# Mutating a nanobody against a zinc ribbon domain-containing protein

The target is a zinc ribbon domain-containing protein from a Phycisphaerales bacterium.

Target sequence: MQSNDPKLVKERIITSASTRDDAAQIIYGLHIRGVRSSEIENEQKIPYTQIPGAKPPRFLILIDSDSEIQWQIAQDSIESIWDAILEQHPRAVTPSGHCSFCGYDVERLPRPTICPECGINVDSIEARRVMRERRL

Starting nanobody, numbered sequentially along the chain: QVQLQESGGGLVQAGGSLRLSCAASGSISSSDPMGWYRQAPGKQRELVAVIMSRVLDYADSVKGRFTISRDNAKNTVYLQMDSLRPEDTAVYYCNAHDKDNLDDSYWGQGTQVTVSS

The predicted pose of the binder on its target:
């Protein structure tokens, strides 16, 4: 039986999504890996990142079970699931190789790249999500 | 109800190519996820590739060699298999889900792929 205690709900949050289509992709990605999950509205506007200008996501994605095994599978899988969703945004950089947040030229820096001007990891899932969401 | 029919399996030499097809009948849309799984003798069935809308995902063992695609006009999903290896030998199964109820899953009968050295 799952608990409705708000503290226990937060402990089951594996990721979040800003659109219903992204939530459906995440839930399917977990399902094919044997993990059941559900979406709920993000009523408390919990952020997914501290990047300036990012908006709270509309949905939270919860693992339906408190099983440690399912939680571990979800944690091991979620980055790969996001990589598939974010394929067309492989980095938070412009086509000319500049950081999308501050414009610093990061083209020749080694990866993973933390932009030296603004401190954002342009290769992170979070930065890539912010970039994709600007187009929503 | 959804019925799935696989075709395109067979015997091929290592390094060769095959294209599997899965024709879906019944009510299915490009938002309903479809994919390919495989099962070799003595092994558990494993994911190969899935497609849902525009999002594709692959098992690590087939990335760069296999390509999943979908023809919405024909309600058909394809698996292009290039650079085949003997370890790709398995029965390949087509799978589909109702996007709004993932417990409603549909499976084809399977098609045998055998890759000889």
């Amino acid at each position: 039986m799952q608990s409705n205690d708000p503290k226990l709900v937060k402990e089951r949050i594996i990721t979040s999504a800003s659109t219903r289509d992204d939530a459906a992709q995440i839930i399917y990605g977990l399902h094919i890996r044997g993990v059941r999950s559900s979406e709920i509205e993000n009523e408390q506007k919990i952020p997914y990142t501290q990047i300036p200008g990012a908006k709270p996501p509309r949905f939270l994605i919860l693992i339906d079970s408190d099983s440690e095994i399912q939680w571990q599978i979800a944690q091991d899988s979620i980055e790969s699931i996001w990589d598939a969703i974010l394929e067309q945004h492989p980095r938070a950089v412009t086509p000319s190789g500049h950081c999308s947040f501050c414009g610093y030229d990061v083209e020749r820096l080694p990866r993973p790249t933390i932009c030296p001007e603004c401190g954002i990891n342009v290769d992170s899932i979070e930065a890539r999500r912010v970039m994709r969401e600007r187009r929503l | 109800q959804v019925q799935l029919q696989e075709s395109g399996g067979g015997l091929v030499q290592a390094g060769g190519s095959l294209r599997l097809s899965c024709a879906a009948s019944g009510s299915i849309s490009s938002s309903d996820p479809m994919g390919w799984y495989r099962q070799a003798p003595g092994k558990q069935r494993e994911l190969v590739a899935v497609i849902m809308s525009r999002v594709l995902d692959y098992a690590d063992s087939v990335k760069g060699r296999f390509t999943i695609s979908r023809d919405n006009a024909k309600n058909t999903v394809y698996l292009q298999m290039d650079s085949l290896r003997p370890e790709d030998t398995a029965v390949y199964y087509c799978n589909a889900h109702d996007k709004d109820n993932l417990d409603d899953s549909y499976w084809g009968q399977g098609t045998q792929v055998t890759v000889s050295s």

Every structure here, and every gain, loss or lack of change, is a computed estimate rather than a measurement.

## 1. What do Leu102→Ser and Asp103→Thr do in CDR3?

They make a far poorer predicted binder than the starting design, our first reference. The binder's Leu102 lies against target Ile27, Tyr28 and His31, with a backbone hydrogen bond to His31, while Asp103 forms a salt bridge with target Arg36. The variant cannot be placed reliably. Losing both hydrophobic bulk and a charge pair could explain that.

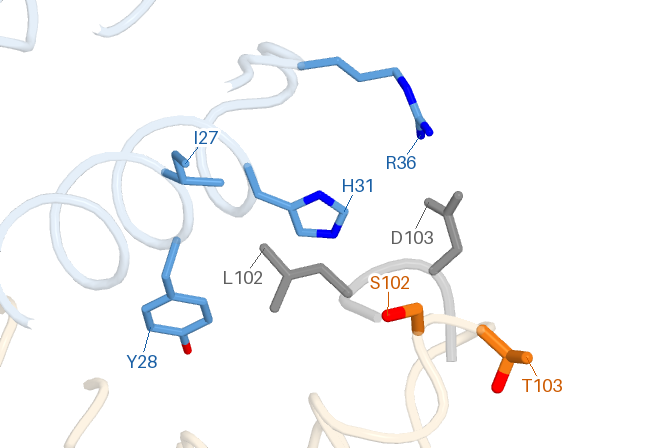
Leu102→Ser and Asp103→Thr, overlaid on the earlier pose, with old side chains gray, new ones orange, and target Ile27, Tyr28, His31 and Arg36 blue. Each close-up shows one of several predicted models, with close polar atoms joined by dashes; the discussion ignores those that don't recur across predictions.

## 2. How does His97→Tyr fare?

This CDR3 mutation is expected to hurt greatly. His97 rests against the target's Tyr28, but with tyrosine the binding mode becomes uncertain. The longer aromatic side chain may not fit there.

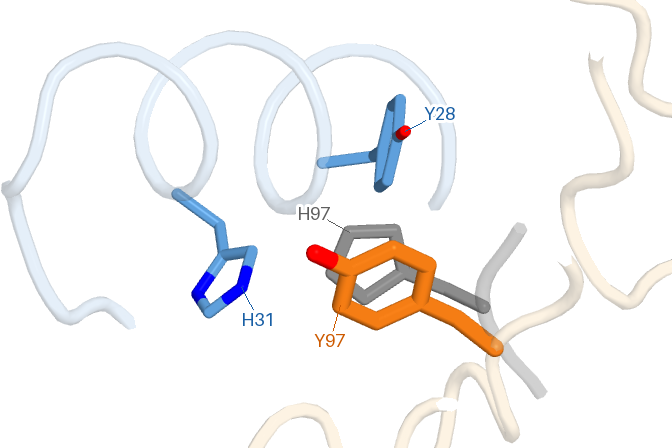
His97→Tyr beside target Tyr28 and His31.

## 3. What comes of Ser53→Thr with Arg54→Gly in CDR2?

The pair is expected to help and becomes the reference. Thr53 meets target Gln25 more fully than serine did, and Gly54 removes a positive charge that sat near target Arg132. Closer packing or relief of repulsion could be responsible. Nearby, the binder's Leu56 gains contact with Gln25, while Met52 loses its backbone hydrogen bond to that residue and Val55 loses contact with both Gln25 and target Ala84.

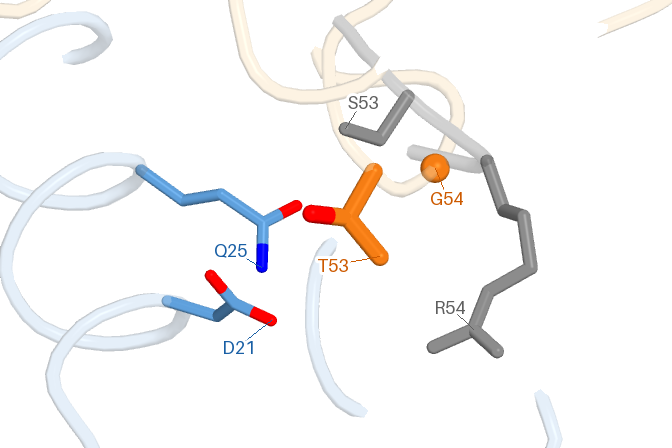
Ser53→Thr and Arg54→Gly near target Asp21 and Gln25.

## 4. What happens with Gly54→Ile and Leu102→Arg?

The result is a much poorer predicted binder. Where glycine only grazed target Gln25, Ile54 reaches Gln25, Ala84 and Ile85. Arg102 keeps target Ile27 and His31 and hydrogen bonds to the backbone of Ser37, but it loses Tyr28 and brings positive charge close to Arg36. Those costs may outweigh the new contacts, though neither mutation is tested alone.

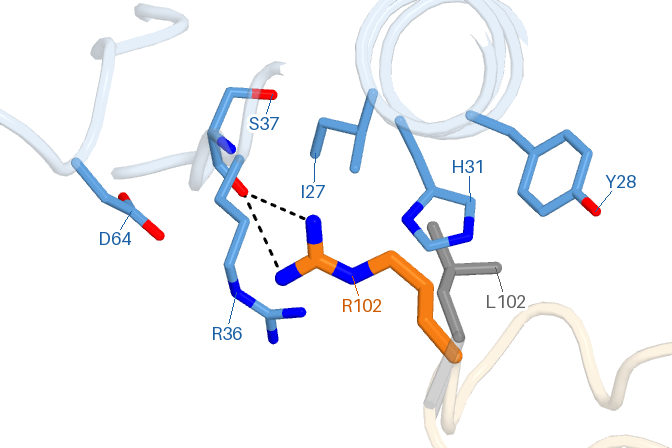
Leu102→Arg among target Ile27, Tyr28, His31, Arg36, Ser37 and Asp64.

## 5. What is the effect of Asp57→Met in CDR2?

It gives a better predicted binder and is carried forward. The salt bridge to target Arg33 is exchanged for contact with target Gly29. Glycine leaves an open patch on a helix, which a flexible, nonpolar methionine plausibly covers well. The binder's Met52 and Thr53 now hydrogen bond to target Gln25, and Val55 touches it again, although Leu56 loses Gln25 and His97 loses target Tyr28.

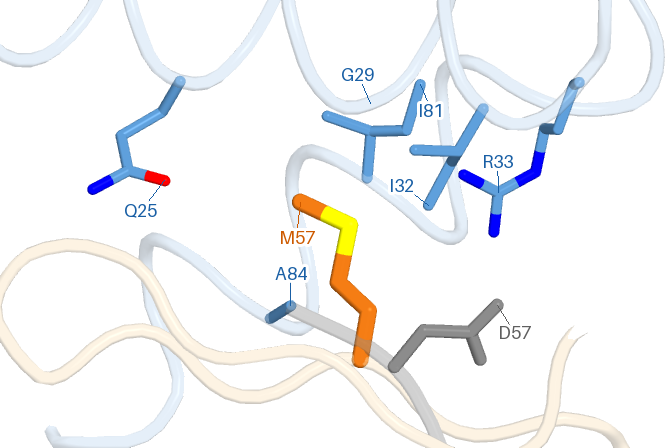
Asp57→Met with target Gln25, Gly29, Ile32, Arg33, Ile81 and Ala84.

## 6. How do Leu102→Tyr and Asp103→Thr compare with the reference?

Together they are expected to hurt badly, and no dependable complex emerges. Tyrosine replaces the leucine covering target Ile27, Tyr28 and His31, and neutral threonine cannot keep the salt bridge to Arg36. Either change could contribute.

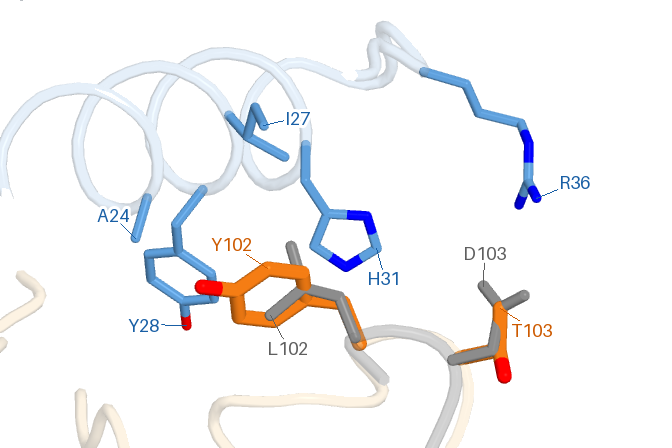
Leu102→Tyr and Asp103→Thr near target Ala24, Ile27, Tyr28, His31 and Arg36.

## 7. What does Pro33→Val do in CDR1?

Predicted binding is far poorer. The binder's Pro33 sits against target Tyr28, whereas the valine variant has no trustworthy placement. Both residues are nonpolar, so proline's ring shape or its restraint of the backbone may be what matters.

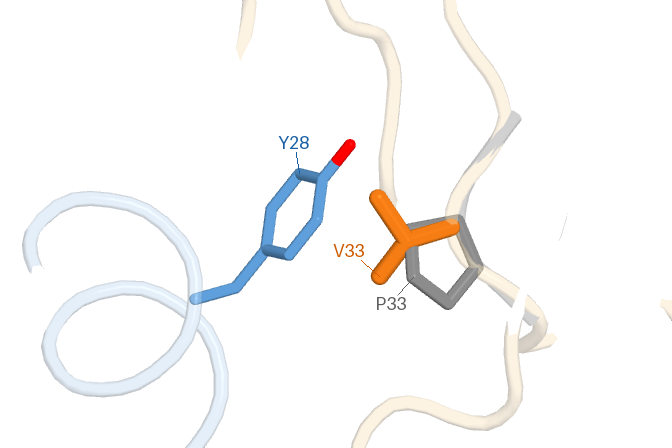
Pro33→Val, overlaid on the earlier pose, beside target Tyr28.

## 8. What about Leu102→Gln?

On its own, this mutation is expected to hurt severely, and it leaves the pose unresolved. Glutamine is close to leucine in size but ends in a polar amide, which probably suits the largely nonpolar patch of target Ile27, Tyr28 and His31 less well.

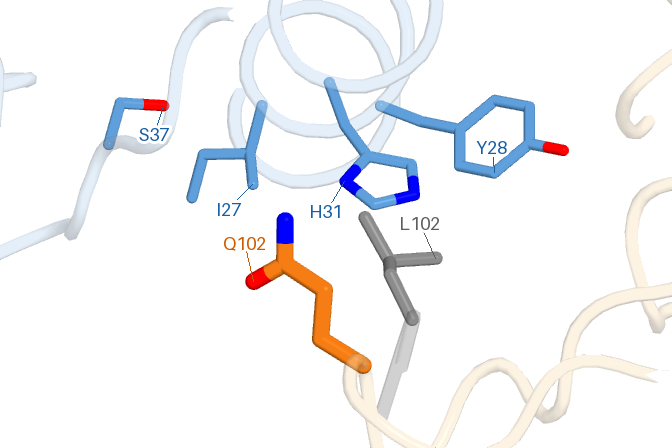
Leu102→Gln with target Ile27, Tyr28, His31 and Ser37.

## 9. Where do Val50→Asp and Leu102→Tyr lead?

They lead to a poorer predicted binder. In CDR2, Val50 touched target Tyr28; Asp50 hydrogen bonds to it and touches both it and Ile32. Tyr102 keeps leucine's three partners and makes a backbone hydrogen bond to target His31. The binder's His97 also gains contact and a hydrogen bond with Tyr28, and framework Leu47 reaches target Arg33. These additions do not explain the decline, though partly burying a charged aspartate may be costly.

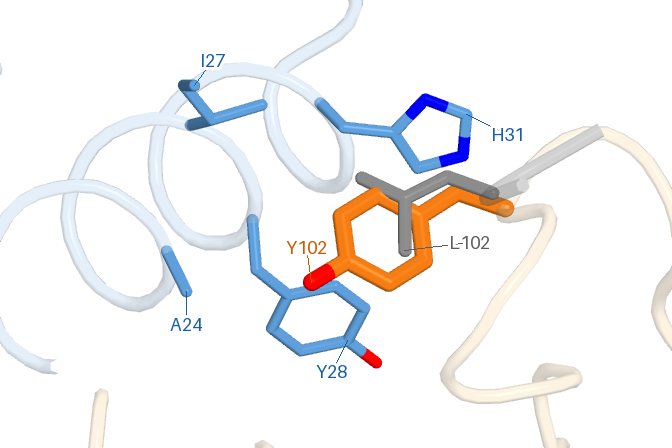
Leu102→Tyr against target Ala24, Ile27, Tyr28 and His31.

## 10. How does Leu102→Glu turn out?

The variant is a far poorer predicted binder, with no reliable position on the target. Like the glutamine result, this suggests that target Ile27, Tyr28 and His31 prefer a hydrophobic partner. A carboxylate is especially expensive to pull out of water.

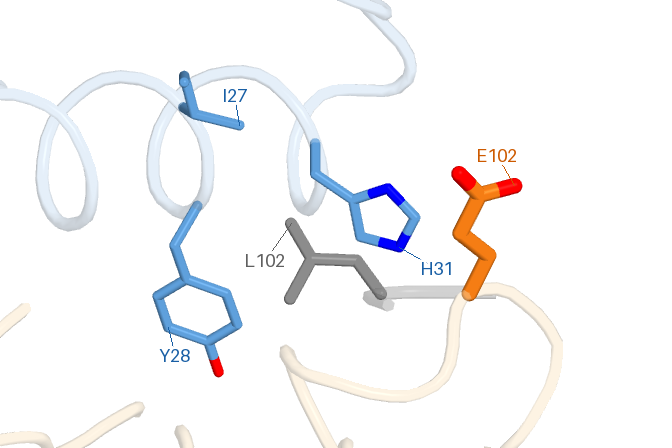
Leu102→Glu, overlaid on the earlier pose, with target Ile27, Tyr28 and His31.

## 11. What follows from Leu56→Val and Met57→Val in CDR2?

The two are expected to hurt a great deal. Leu56 only brushes target Ala84, while Met57 covers target Gly29; with two valines, the interface is uncertain. A short, branched side chain may lack methionine's reach, but this trial cannot separate the mutations.

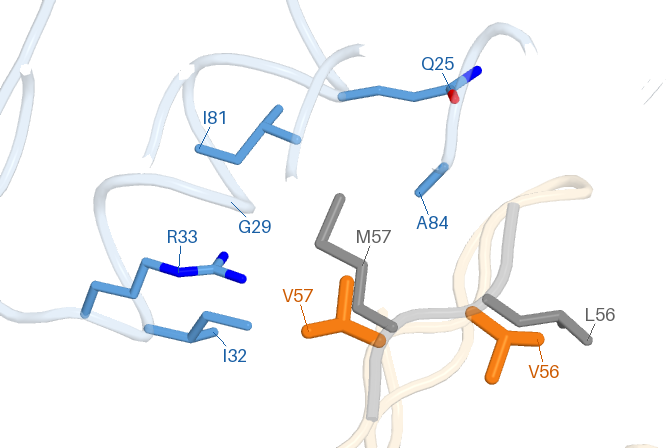
Met57→Val and Leu56→Val near target Gln25, Gly29, Ile32, Arg33, Ile81 and Ala84.

## 12. What do Met52→Phe and Leu56→Thr bring to CDR2?

They yield a better predicted binder, which becomes the reference. Phe52 retains methionine's contacts with target Ala24, Gln25 and Tyr28, and the backbone hydrogen bond to Gln25. Thr56 stays peripheral, skimming target Ala84 and now Glu87. The binder's Val50 regains target Ile32, and His97 regains Tyr28. A rigid ring at 52 may fit the helix more snugly, though the gain belongs to the pair.

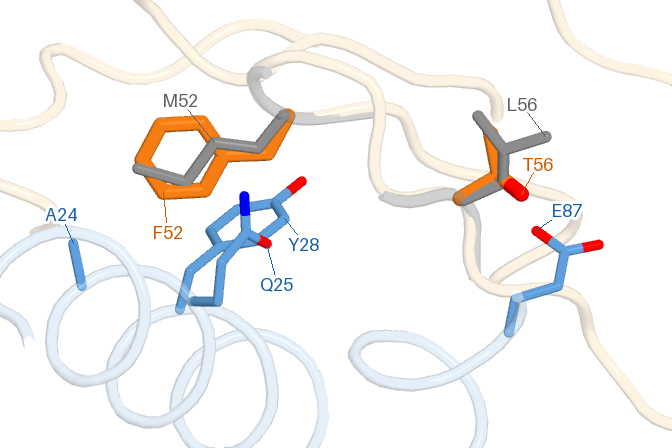
Met52→Phe and Leu56→Thr with target Ala24, Gln25, Tyr28 and Glu87.

## 13. How does the design respond to Met57→Asp and Asp103→Leu?

This combination is expected to hurt. Asp57 restores the salt bridge to target Arg33 but gives up methionine's contacts with Gly29 and Ala84. Leu103 forfeits the bridge to target Arg36 and only grazes it and His31. The binder's Leu47 and His97 also lose target Ile32 and Tyr28, respectively. The regained charge pair apparently cannot offset these losses.

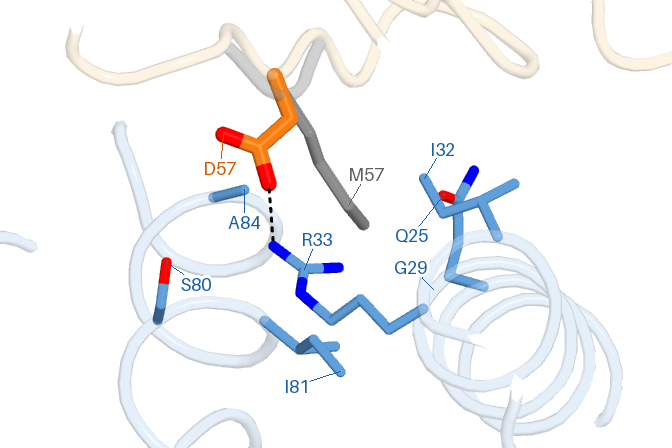
Met57→Asp with target Gln25, Gly29, Ile32, Arg33, Ser80, Ile81 and Ala84.

## 14. What difference does Phe52→Leu make?

Leucine gives a poorer predicted binder. It keeps target Gln25 and Tyr28 and the backbone hydrogen bond, but no longer reaches Ala24, and the binder's His97 loses Tyr28. Since methionine and phenylalanine both reach Ala24, length seems to matter as well as hydrophobicity.

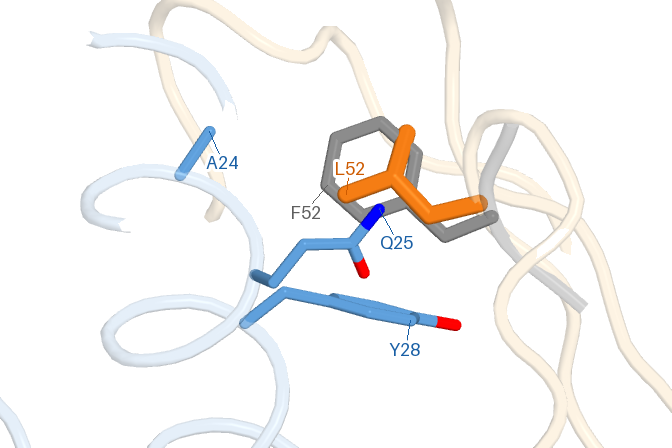
Phe52→Leu beside target Ala24, Gln25 and Tyr28.

## 15. What results from Phe52→Val with Met57→His?

A much poorer predicted binder results, and its orientation is unclear. Valine is probably too short to span target Ala24, Gln25 and Tyr28 as phenylalanine does. Histidine is stiffer and more polar than the methionine lying over target Gly29 and Ala84. Their separate effects are unknown.

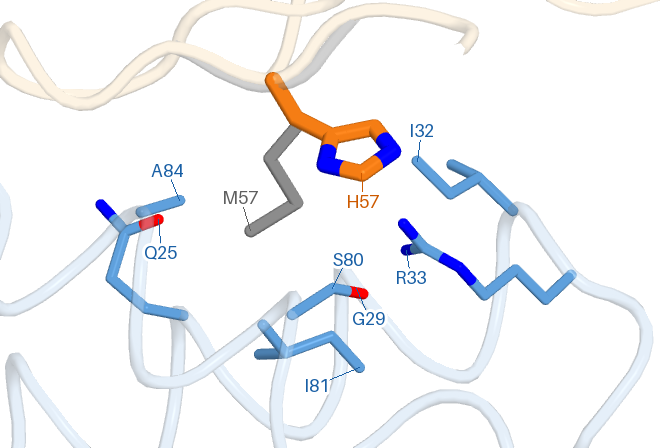
Met57→His, overlaid on the earlier pose, with target Gln25, Gly29, Ile32, Arg33, Ser80, Ile81 and Ala84.

## 16. What becomes of the design with Pro33→Leu and Val50→Leu?

It is a far poorer predicted binder, for which no convincing complex is found. The binder's Pro33 and Val50 both touch target Tyr28, and Val50 also meets Ile32. Two larger side chains may crowd this spot, though losing proline could be enough, as in trial 7.

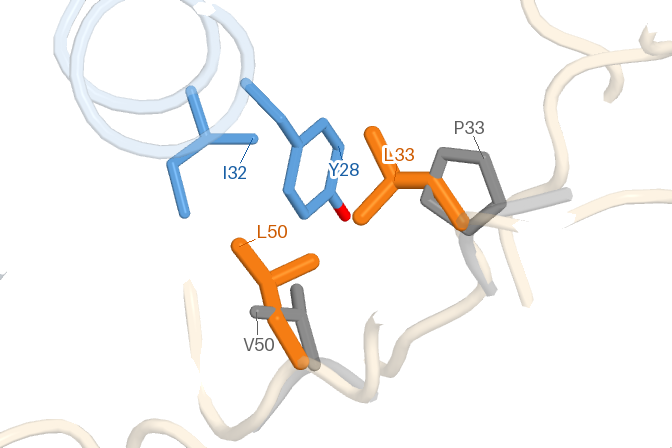
Val50→Leu and Pro33→Leu, overlaid on the earlier pose, near target Tyr28 and Ile32.

## 17. What effect does Thr56→Val have?

Predicted binding is essentially unchanged, and the reference keeps threonine. Valine still skims target Ala84 and loses only a faint contact with Glu87. This tolerance suggests that position 57 drove the loss in trial 11, although the surrounding sequence differed there.

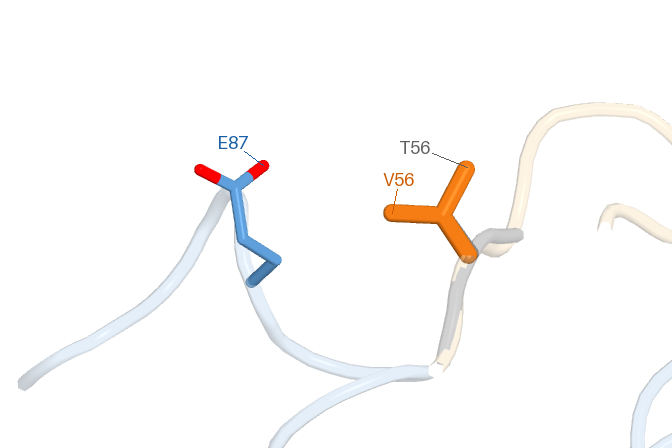
Thr56→Val near target Glu87.

## 18. How do Pro33→Ala and Thr53→Gly perform?

They are expected to hurt substantially. The binder's Ala33 still touches target Tyr28, but Gly53 loses threonine's hydrogen bond to target Gln25 and hardly contacts it. Both mutations also allow more backbone motion, which may loosen CDR1 and CDR2.

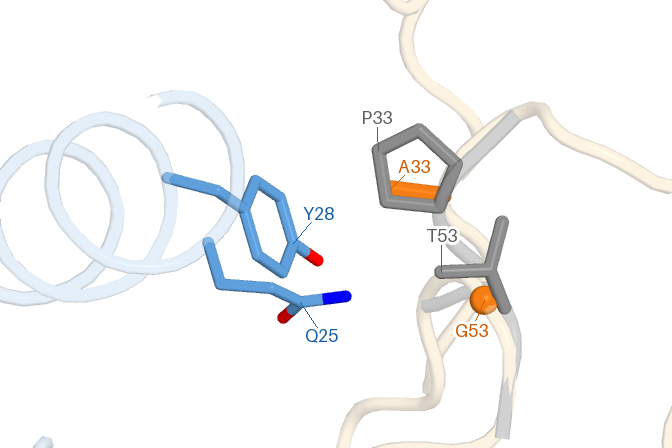
Pro33→Ala and Thr53→Gly with target Gln25 and Tyr28.

## Which design comes out best?

The design from trial 12 does. It carries Met52→Phe, Ser53→Thr, Arg54→Gly, Leu56→Thr and Asp57→Met, all in CDR2, and is a far better predicted binder than the start, with a confidently modelled interface.

Final sequence: QVQLQESGGGLVQAGGSLRLSCAASGSISSSDPMGWYRQAPGKQRELVAVIFTGVTMYADSVKGRFTISRDNAKNTVYLQMDSLRPEDTAVYYCNAHDKDNLDDSYWGQGTQVTVSS

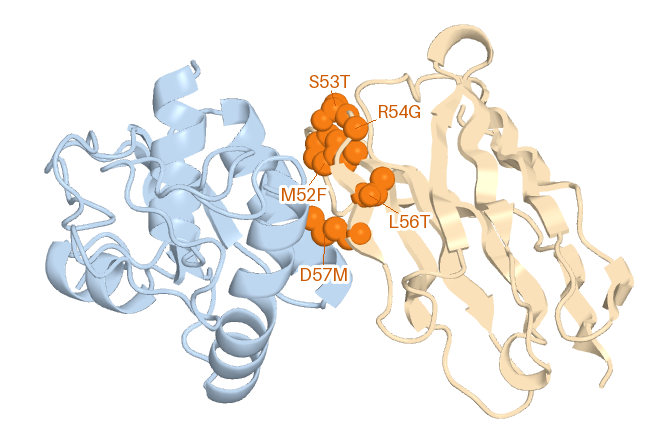
The whole final complex, with the target pale blue, the binder pale orange and side chains that differ from the start as orange spheres.

## What does this target want from a binder?

The predictions favor close, mostly nonpolar coverage of the target helix from Ala24 to Ile32. Its Tyr28 is central, surrounded by the binder's Pro33, Val50, Phe52, His97 and Leu102. They favor keeping proline at 33 and histidine at 97, with a long or aromatic hydrophobic residue at 52 and leucine at 102.

Around this core, the favored design places Met57 over target Gly29 and Ala84, Val55 against target Gln25, Ala84 and Ile85, and Leu47 against target Ile32. Its polar links are hydrogen bonds from Thr53 and the Phe52 backbone to target Gln25, another from the Leu102 backbone to target His31, and the salt bridge from Asp103 to target Arg36, which is never removed alone. Binder position 56 accepts threonine or valine.

The predictions argue against polar or charged side chains at binder position 102, shorter ones at 52, aspartate at 57 and extra bulk around target Tyr28. More tentatively, they discourage positive charge near target Arg36 or Arg132.